Mutating a nanobody against demethylmenaquinone methyltransferase

Target, demethylmenaquinone methyltransferase from the PVC group (possibly a single domain): MSQPVDLNDNAWMSSVDGKREYNKALFAVVAAKYDFVTKALSLGRDQAWKRKLIAALPELPTPRCLDLASGTGDVAFALADRYPQGLIIGLDLSEEMLDVARVRQNQDNVAFQLGDMAETGIQSGSIDIVTGSYALRNAACLDAALDEIARVLRPGGYAAFLDFSKPKNRFIQVIQNGVLTLWGSFWGLMLHQKPSTYAYIAKSLRQFPDRGTLHEMIRERGFTDLKSSRFYFGTLELVVFQAPPAP

Starting nanobody, numbered sequentially along its chain: QVQLVESGGGLAKPGGSLRLSCVATGTDFYIIRAGWYRQAPGKDRELVAEIFISGRTNYADSVKGRFTISRDDAKNAVYLQMSDLKSEDTAVYYCNIDIHRLSSTRPKRDNYWGQGTRVTVSS

The predicted pose of the binder on its target:
Amino acid sequence: MSQPVDLNDNAWMSSVDGKREYNKALFAVVAAKYDFVTKALSLGRDQAWKRKLIAALPELPTPRCLDLASGTGDVAFALADRYPQGLIIGLDLSEEMLDVARVRQNQDNVAFQLGDMAETGIQSGSIDIVTGSYALRNAACLDAALDEIARVLRPGGYAAFLDFSKPKNRFIQVIQNGVLTLWGSFWGLMLHQKPSTYAYIAKSLRQFPDRGTLHEMIRERGFTDLKSSRFYFGTLELVVFQAPPAP
Amino acid sequence: QVQLVESGGGLAKPGGSLRLSCVATGTDFYIIRAGWYRQAPGKDRELVAEIFISGRTNYADSVKGRFTISRDDAKNAVYLQMSDLKSEDTAVYYCNIDIHRLSSTRPKRDNYWGQGTRVTVSS
Repeated sequence: MSQPVDLNDNAWMSSVDGKREYNKALFAVVAAKYDFVTKALSLGRDQAWKRKLIAALPELPTPRCLDLASGTGDVAFALADRYPQGLIIGLDLSEEMLDVARVRQNQDNVAFQLGDMAETGIQSGSIDIVTGSYALRNAACLDAALDEIARVLRPGGYAAFLDFSKPKNRFIQVIQNGVLTLWGSFWGLMLHQKPSTYAYIAKSLRQFPDRGTLHEMIRERGFTDLKSSRFYFGTLELVVFQAPPAP
Repeated sequence: QVQLVESGGGLAKPGGSLRLSCVATGTDFYIIRAGWYRQAPGKDRELVAEIFISGRTNYADSVKGRFTISRDDAKNAVYLQMSDLKSEDTAVYYCNIDIHRLSSTRPKRDNYWGQGTRVTVSS
């Protein structure tokens, strides 16, 4: 009999396999209320930020898009609406989140797949656009996720990611983490009667590199034209970057 | 070049069953939509069933509840399970697919037709 994942146990966050299992258990719990929670945690601004992500992408007639940590499908559907002749692949580790996405779906060019953003199974060089909202912070191994993004993008392909961002100043980090913990705990208590349910954002952000380090990790893989926009008092960042052109 | 290989047609009795198969040859593409069409002698070709990469299906009224379309993306195959066959199901059945092809420069949408497989339902 397998032992259930304890959402309060931070030891799961210290290994790639442990973080993967933690994320699966967490998103199984939150899937039904995810859209409401996203609005609440963002003070109603989440959809505006996702629209900015979509607007930052290039004009292409038939792009193949990969949306990482696709969740309930917001970004995947927005990609499908912008690129009606494209192909959108939405990938998520949580079958429960994907079940919600499939119920919501009215686009014929979106396929949702269960998978790990570090090992997508997507053919190398086959993707024009990779996106993710709240994806990189949730990666079990960020280096593996960035390597996979580099592998699947065609030369000159685009990547755009929206996620919580971590300032370099440690004092500001502590304040940010405290605010996120309290707000997440409030909603975890209100919706699931477990304050820890949404505090995971603060937990995972503590392990995530600061903004400058993240940008270096991206550039080290040969990505170019990195552009960064900050929102919500610096708590969120939209990064857009390109795979290098063919040699 | 993608080519469609259709199989599974033939002679059936009323109330019988047949399973049509359509396998797309080639690599480096996704089947975004696949459909089965049929054309009876003296009639126009009509859509029987279609399935999208999203999993959504659509059926002609005349076959709802009797036919089931499915796909196997690992094999690039599309199937039509035909049950409770009737004499009016007699036709040549054609597989049609829309693909999204990987290209070294730009992805491309293409459409392909199969050669047709005959289904005859008679006592």

All structures and binding effects here are computed predictions, plausible but unmeasured.

1. The first mutant changes R to A at position 106 in the nanobody's CDR3, where the arginine only grazes target L60. The mutation is predicted to be harmless but no improvement, so the starting design remains the current lead. A106 makes no lasting contact. Nearby, nanobody K108 gains a salt bridge to target D128, while nanobody D28 and H100 lose hydrogen bonds. The arginine appears dispensable.

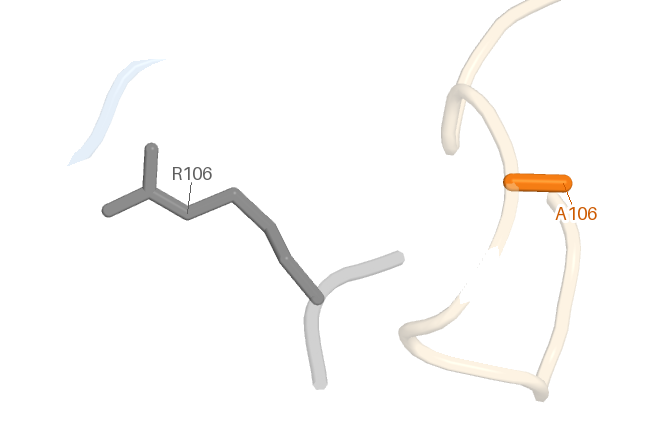
R to A at position 106, with no target residue near enough to draw; close-ups show old side chains in gray, new ones in orange and target residues in blue. Only one of the repeated predictions is pictured each time, with dashes for its possible hydrogen bonds; the description keeps to bonds found in a majority of the models.

2. Two CDR2 mutations come together: F to W at position 52 and I to P at position 53. F52 rests against target D108, and I53 against target L87, N109 and A111. The mutant ranks far worse and has no reliable placement on the target. Tryptophan adds bulk and proline restricts the backbone, so either could disturb the loop.

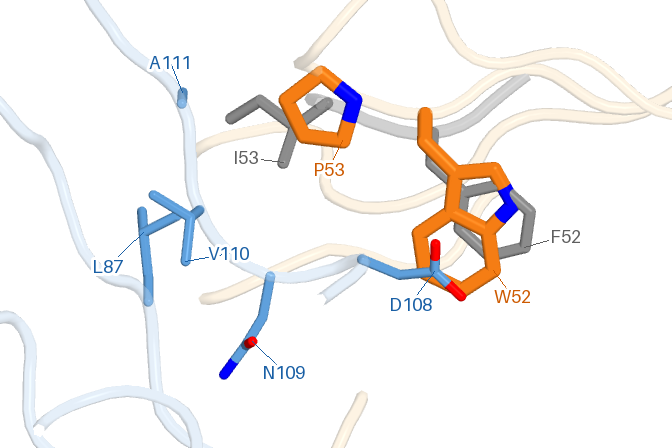
W52 and P53 near target L87, D108, N109 and A111.

3. Next comes I to R at position 53 alone, replacing the side chain that meets target L87, N109 and A111. This is predicted to be very harmful, and the binding mode becomes uncertain. A long, charged side chain probably suits this partly nonpolar patch much less well than compact isoleucine.

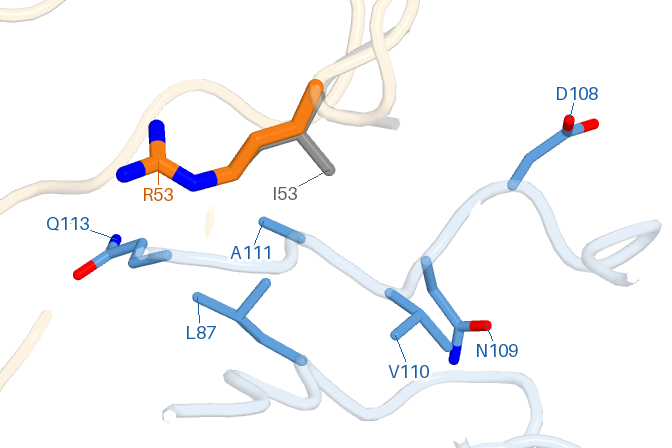
I to R at position 53, near target L87, N109 and A111.

4. This mutant pairs I to F at position 53, on the same patch, with S to T at position 54, where serine lies against target D108. It ranks far below the current lead, with no trustworthy model of the complex. Both mutations keep the general chemistry but add volume, which suggests that space is tight at one or both positions.

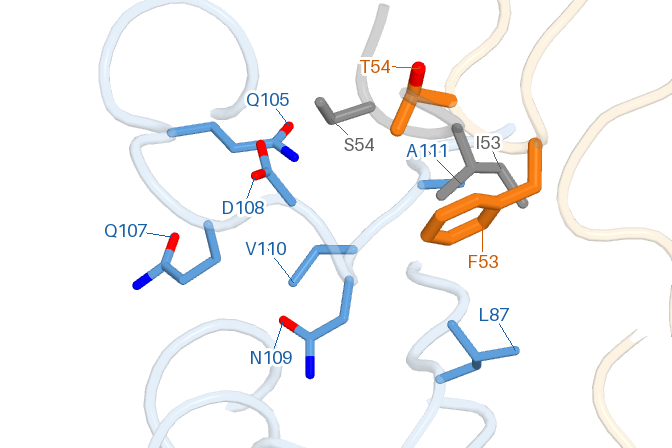
F53 and T54 near target L87, D108, N109 and A111.

5. Here the mutations are S to I at position 54, beside target D108, and R to N at position 109 in CDR3. The arginine hydrogen-bonds to both the backbone and side chain of target Q85. The pair is predicted to be very harmful, leaving the nanobody's placement unresolved. Isoleucine may crowd the polar D108 loop, or asparagine may be too short to reach Q85.

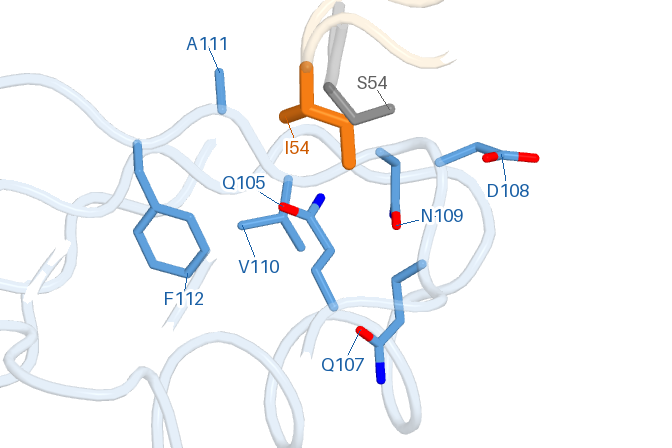
S to I at position 54, near target Q107, D108 and N109.

6. At the edge of the interface, CDR3 takes R to H at position 106 and K to T at position 108. The old residues merely brush target L60 and T62, respectively. The mutant ranks better and becomes the current lead. H106 finds no stable partner, T108 still only brushes T62, and nanobody R109 loses a hydrogen bond to target Q85. The contacts do not explain the gain.

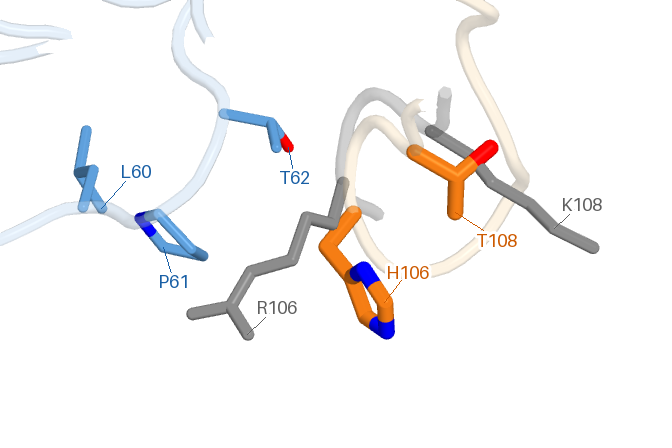
H106 and T108 near target L60, P61 and T62.

7. Mutations now span all the CDRs: Y to W at position 30, F to Y at position 52, I to T at position 53 and R to H at position 109. Y30 lies on the target's strand residues, including L87 and I89. F52 meets target D108, I53 the patch around target A111, and R109 target Q85. The result ranks much worse, without a dependable binding mode. With so many contacts altered, no single mutation can be blamed.

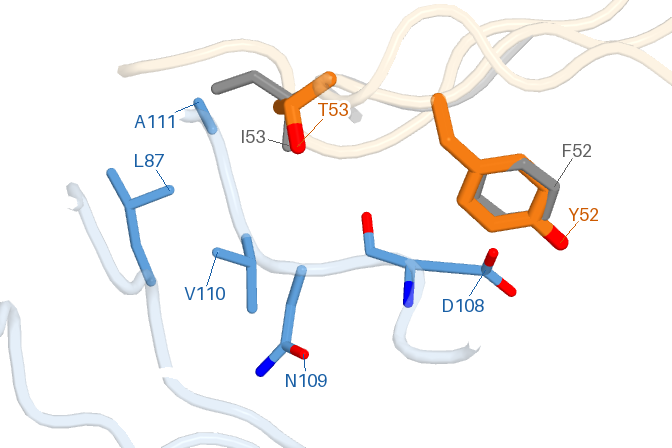
Y52 and T53 near target L87, D108, N109 and A111.

8. A single CDR3 mutation follows, P to S at position 107. The proline sits against target D128, and its backbone hydrogen-bonds to target T62. Serine is predicted to be helpful, and this mutant takes over as the current lead. It keeps the T62 bond and adds one to D128, although nanobody H100 loses contact with target G86. A hydroxyl is probably a better neighbor for the carboxylate than a nonpolar ring.

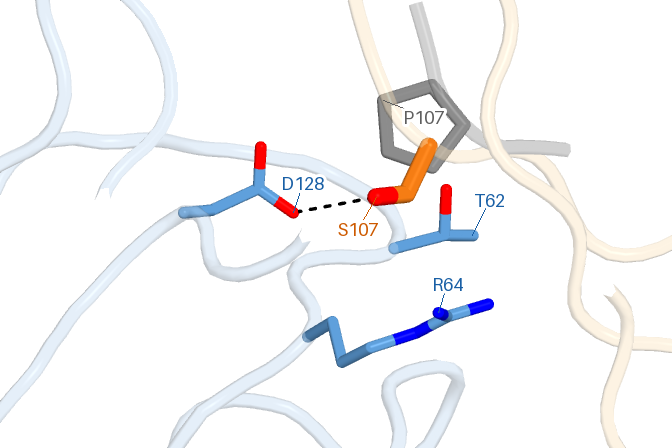
P to S at position 107, with target T62, R64 and D128.

9. This mutant combines D to S at position 28 in CDR1 with R to P at position 101, S to D at position 103 and H to A at position 106 in CDR3. D28 hydrogen-bonds to target Q123, R101 grazes target R64, and S103 and H106 have no regular partners. The combination ranks better, and all its mutations enter the current lead. D103 forms a salt bridge with R64, and the backbones of P101 and D103 both hydrogen-bond to it. S28 and A106 touch the target only lightly. Nanobody H100 trades backbone-mediated bonds with target T62 and R64 for one to the target Q85 backbone, and nanobody Y30 leaves R64. Removing a positive charge and adding a negative one near R64 plausibly helps, but no mutation is tested separately.

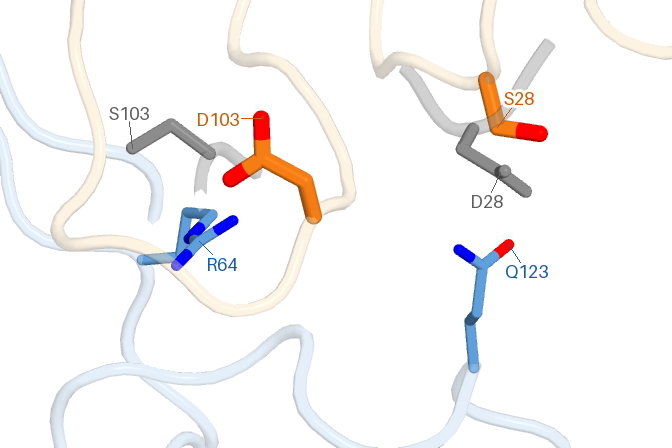
D103 and S28 with target R64 and Q123.

10. Back in CDR2, the mutations are F to G at position 52 and I to T at position 53. In the current lead, F52 covers target D108, and I53 contacts target N109 and A111. The prediction is that they are very harmful, and no clear binding mode emerges. Both remove nonpolar surface, so lost packing is a likely cause.

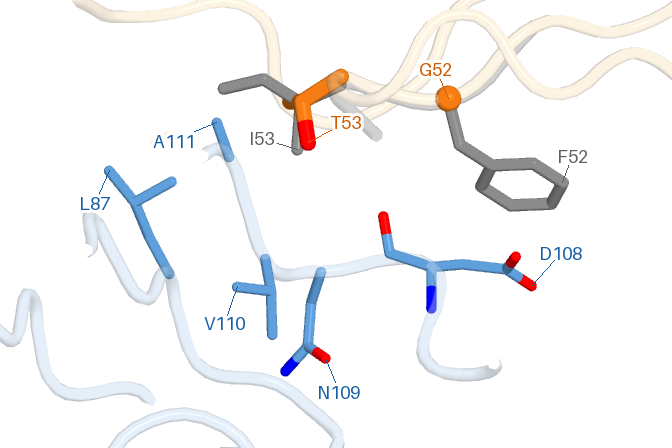
G52 and T53 near target D108, N109 and A111.

11. The next mutant carries F to V at position 52, S to G at position 54, R to W at position 56 and A to L at position 106. The first three surround target D108: F52 by packing, S54 by packing and a hydrogen bond between backbones, and R56 by a salt bridge. A106 skims target R64, D128 and R154. The mutant ranks far worse and cannot be placed with confidence. Dismantling the cluster around D108 may be responsible, though L106 could contribute.

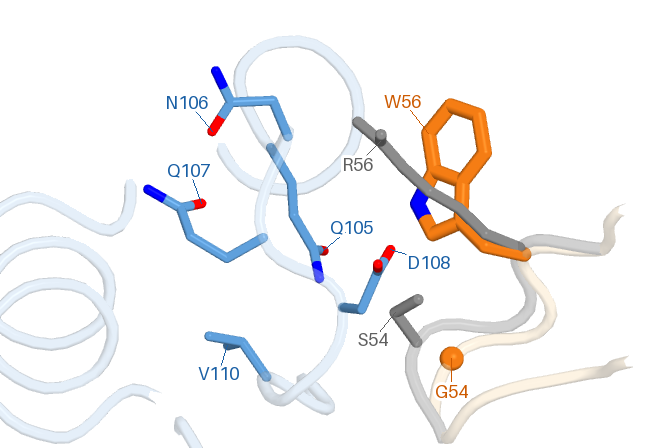
G54 and W56 near target Q105, Q107 and D108.

12. I to L at position 32 in CDR1 accompanies S to Q at position 54. I32 rests on target L87 and N109, while S54 adjoins target D108. Together they are predicted to be very harmful, and the modelled complex is unreliable. Leucine's different branching may fit poorly, or glutamine may be too large for serine's place.

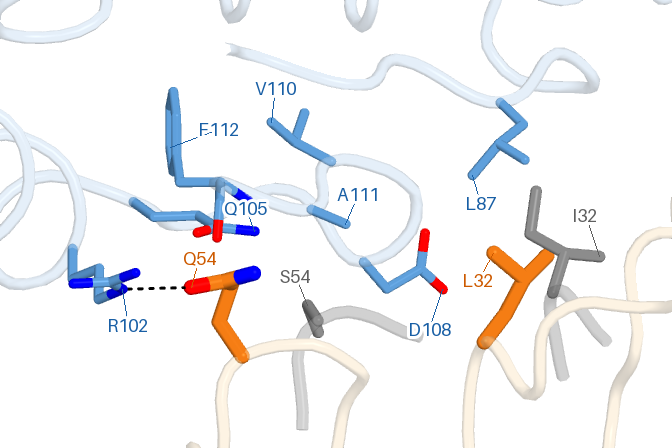
L32 and Q54 near target L87, Q105 and D108.

13. CDR1 receives S to G at position 28 and Y to F at position 30. S28 lightly touches target Q123, and Y30 lies across target L87 and I89. This ranks much worse than the current lead. The new residues keep those contacts, but the nanobody shifts. It gains contacts with target T62 while losing those of I32 with target N109, H100 with the target Q85 backbone, and P101 with target R64. The missing tyrosine hydroxyl or glycine's flexibility could underlie the shift.

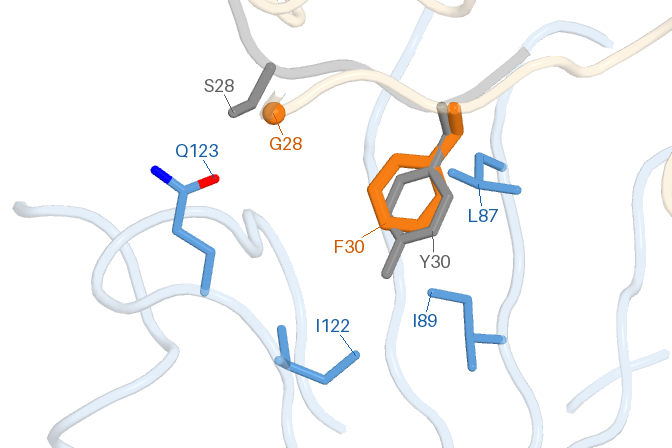
G28 and F30 near target L87, I89 and Q123.

14. The mutations here are I to F at position 32, F to I at position 52, D to S at position 103 and T to M at position 105. I32 touches target L87 and N109, and F52 touches target D108. D103 and T105 bond to target R64 through their backbones, with D103 also forming a salt bridge. The set is predicted to be very harmful. I52 still meets D108 and the backbone bonds to R64 survive, but the salt bridge disappears, F32 misses L87, and nanobody H100 loses its bond to target Q85. Any of these losses could matter.

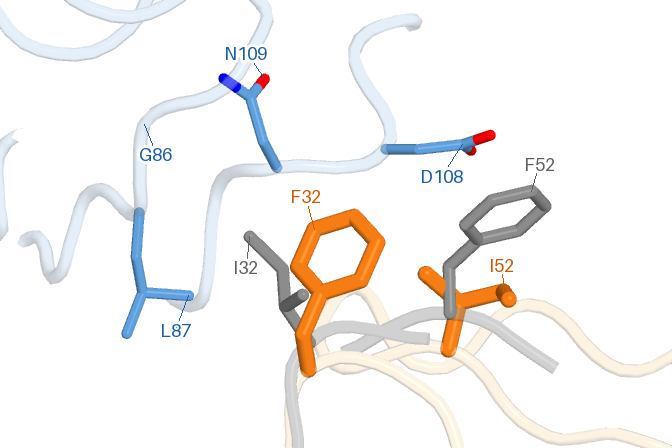
F32 and I52 with target G86, L87, D108 and N109.

15. R to N at position 56 comes with P to Y at position 101. R56 forms the salt bridge to target D108, and the P101 backbone hydrogen-bonds to target R64. The mutant ranks far worse. N56 offers D108 only a neutral hydrogen bond, while Y101 keeps the backbone bond. Nanobody H100 gains a bond to target T62 but loses its Q85 bond and G86 contact, and nanobody I32 leaves target N109. The lost charge pair or a less rigid CDR3 may be the cause.

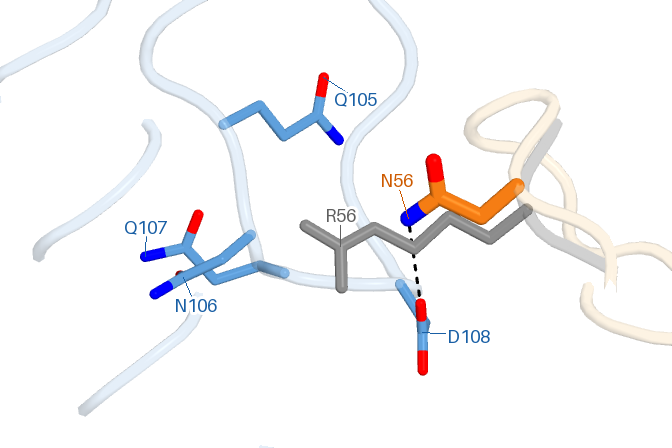
R to N at position 56, near target Q105, Q107 and D108.

The best design is mutant 9, which includes gains from mutants 6 and 8. It ranks far better than the start, and its interface is predicted with confidence. It differs from the start at S28, P101, D103, A106, S107 and T108.

Final nanobody: QVQLVESGGGLAKPGGSLRLSCVATGTSFYIIRAGWYRQAPGKDRELVAEIFISGRTNYADSVKGRFTISRDDAKNAVYLQMSDLKSEDTAVYYCNIDIHPLDSTASTRDNYWGQGTRVTVSS

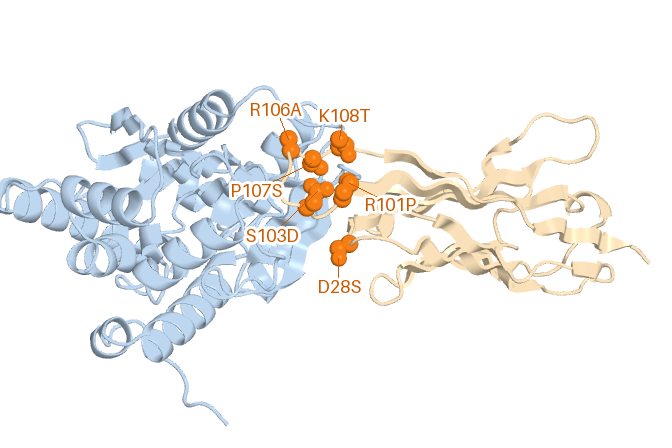
The final complex, with the target in pale blue, the nanobody in pale orange and side chains that differ from the start as orange spheres.

For this target, the predictions favor an aromatic Y30 and branched, nonpolar I32 and I53 over the target surface formed by L87, I89, N109 and A111. Around target D108, they favor the nanobody's aromatic F52, small S54 and positive R56. Every mutant that alters these nanobody positions ranks far worse, so added bulk, trimmed packing and lost charge all look risky there, although only arginine at position 53 is tested alone.

CDR3 offers more room for improvement. The predictions favor an acidic D103 facing target R64, supported by backbone hydrogen bonds from nanobody P101, D103 and T105, and a small polar S107 beside target T62 and D128. Nanobody H100 and R109 supply packing and hydrogen bonds around target T62 and Q85 and seem worth keeping, while positions 106 and 108 appear not to need long, basic side chains.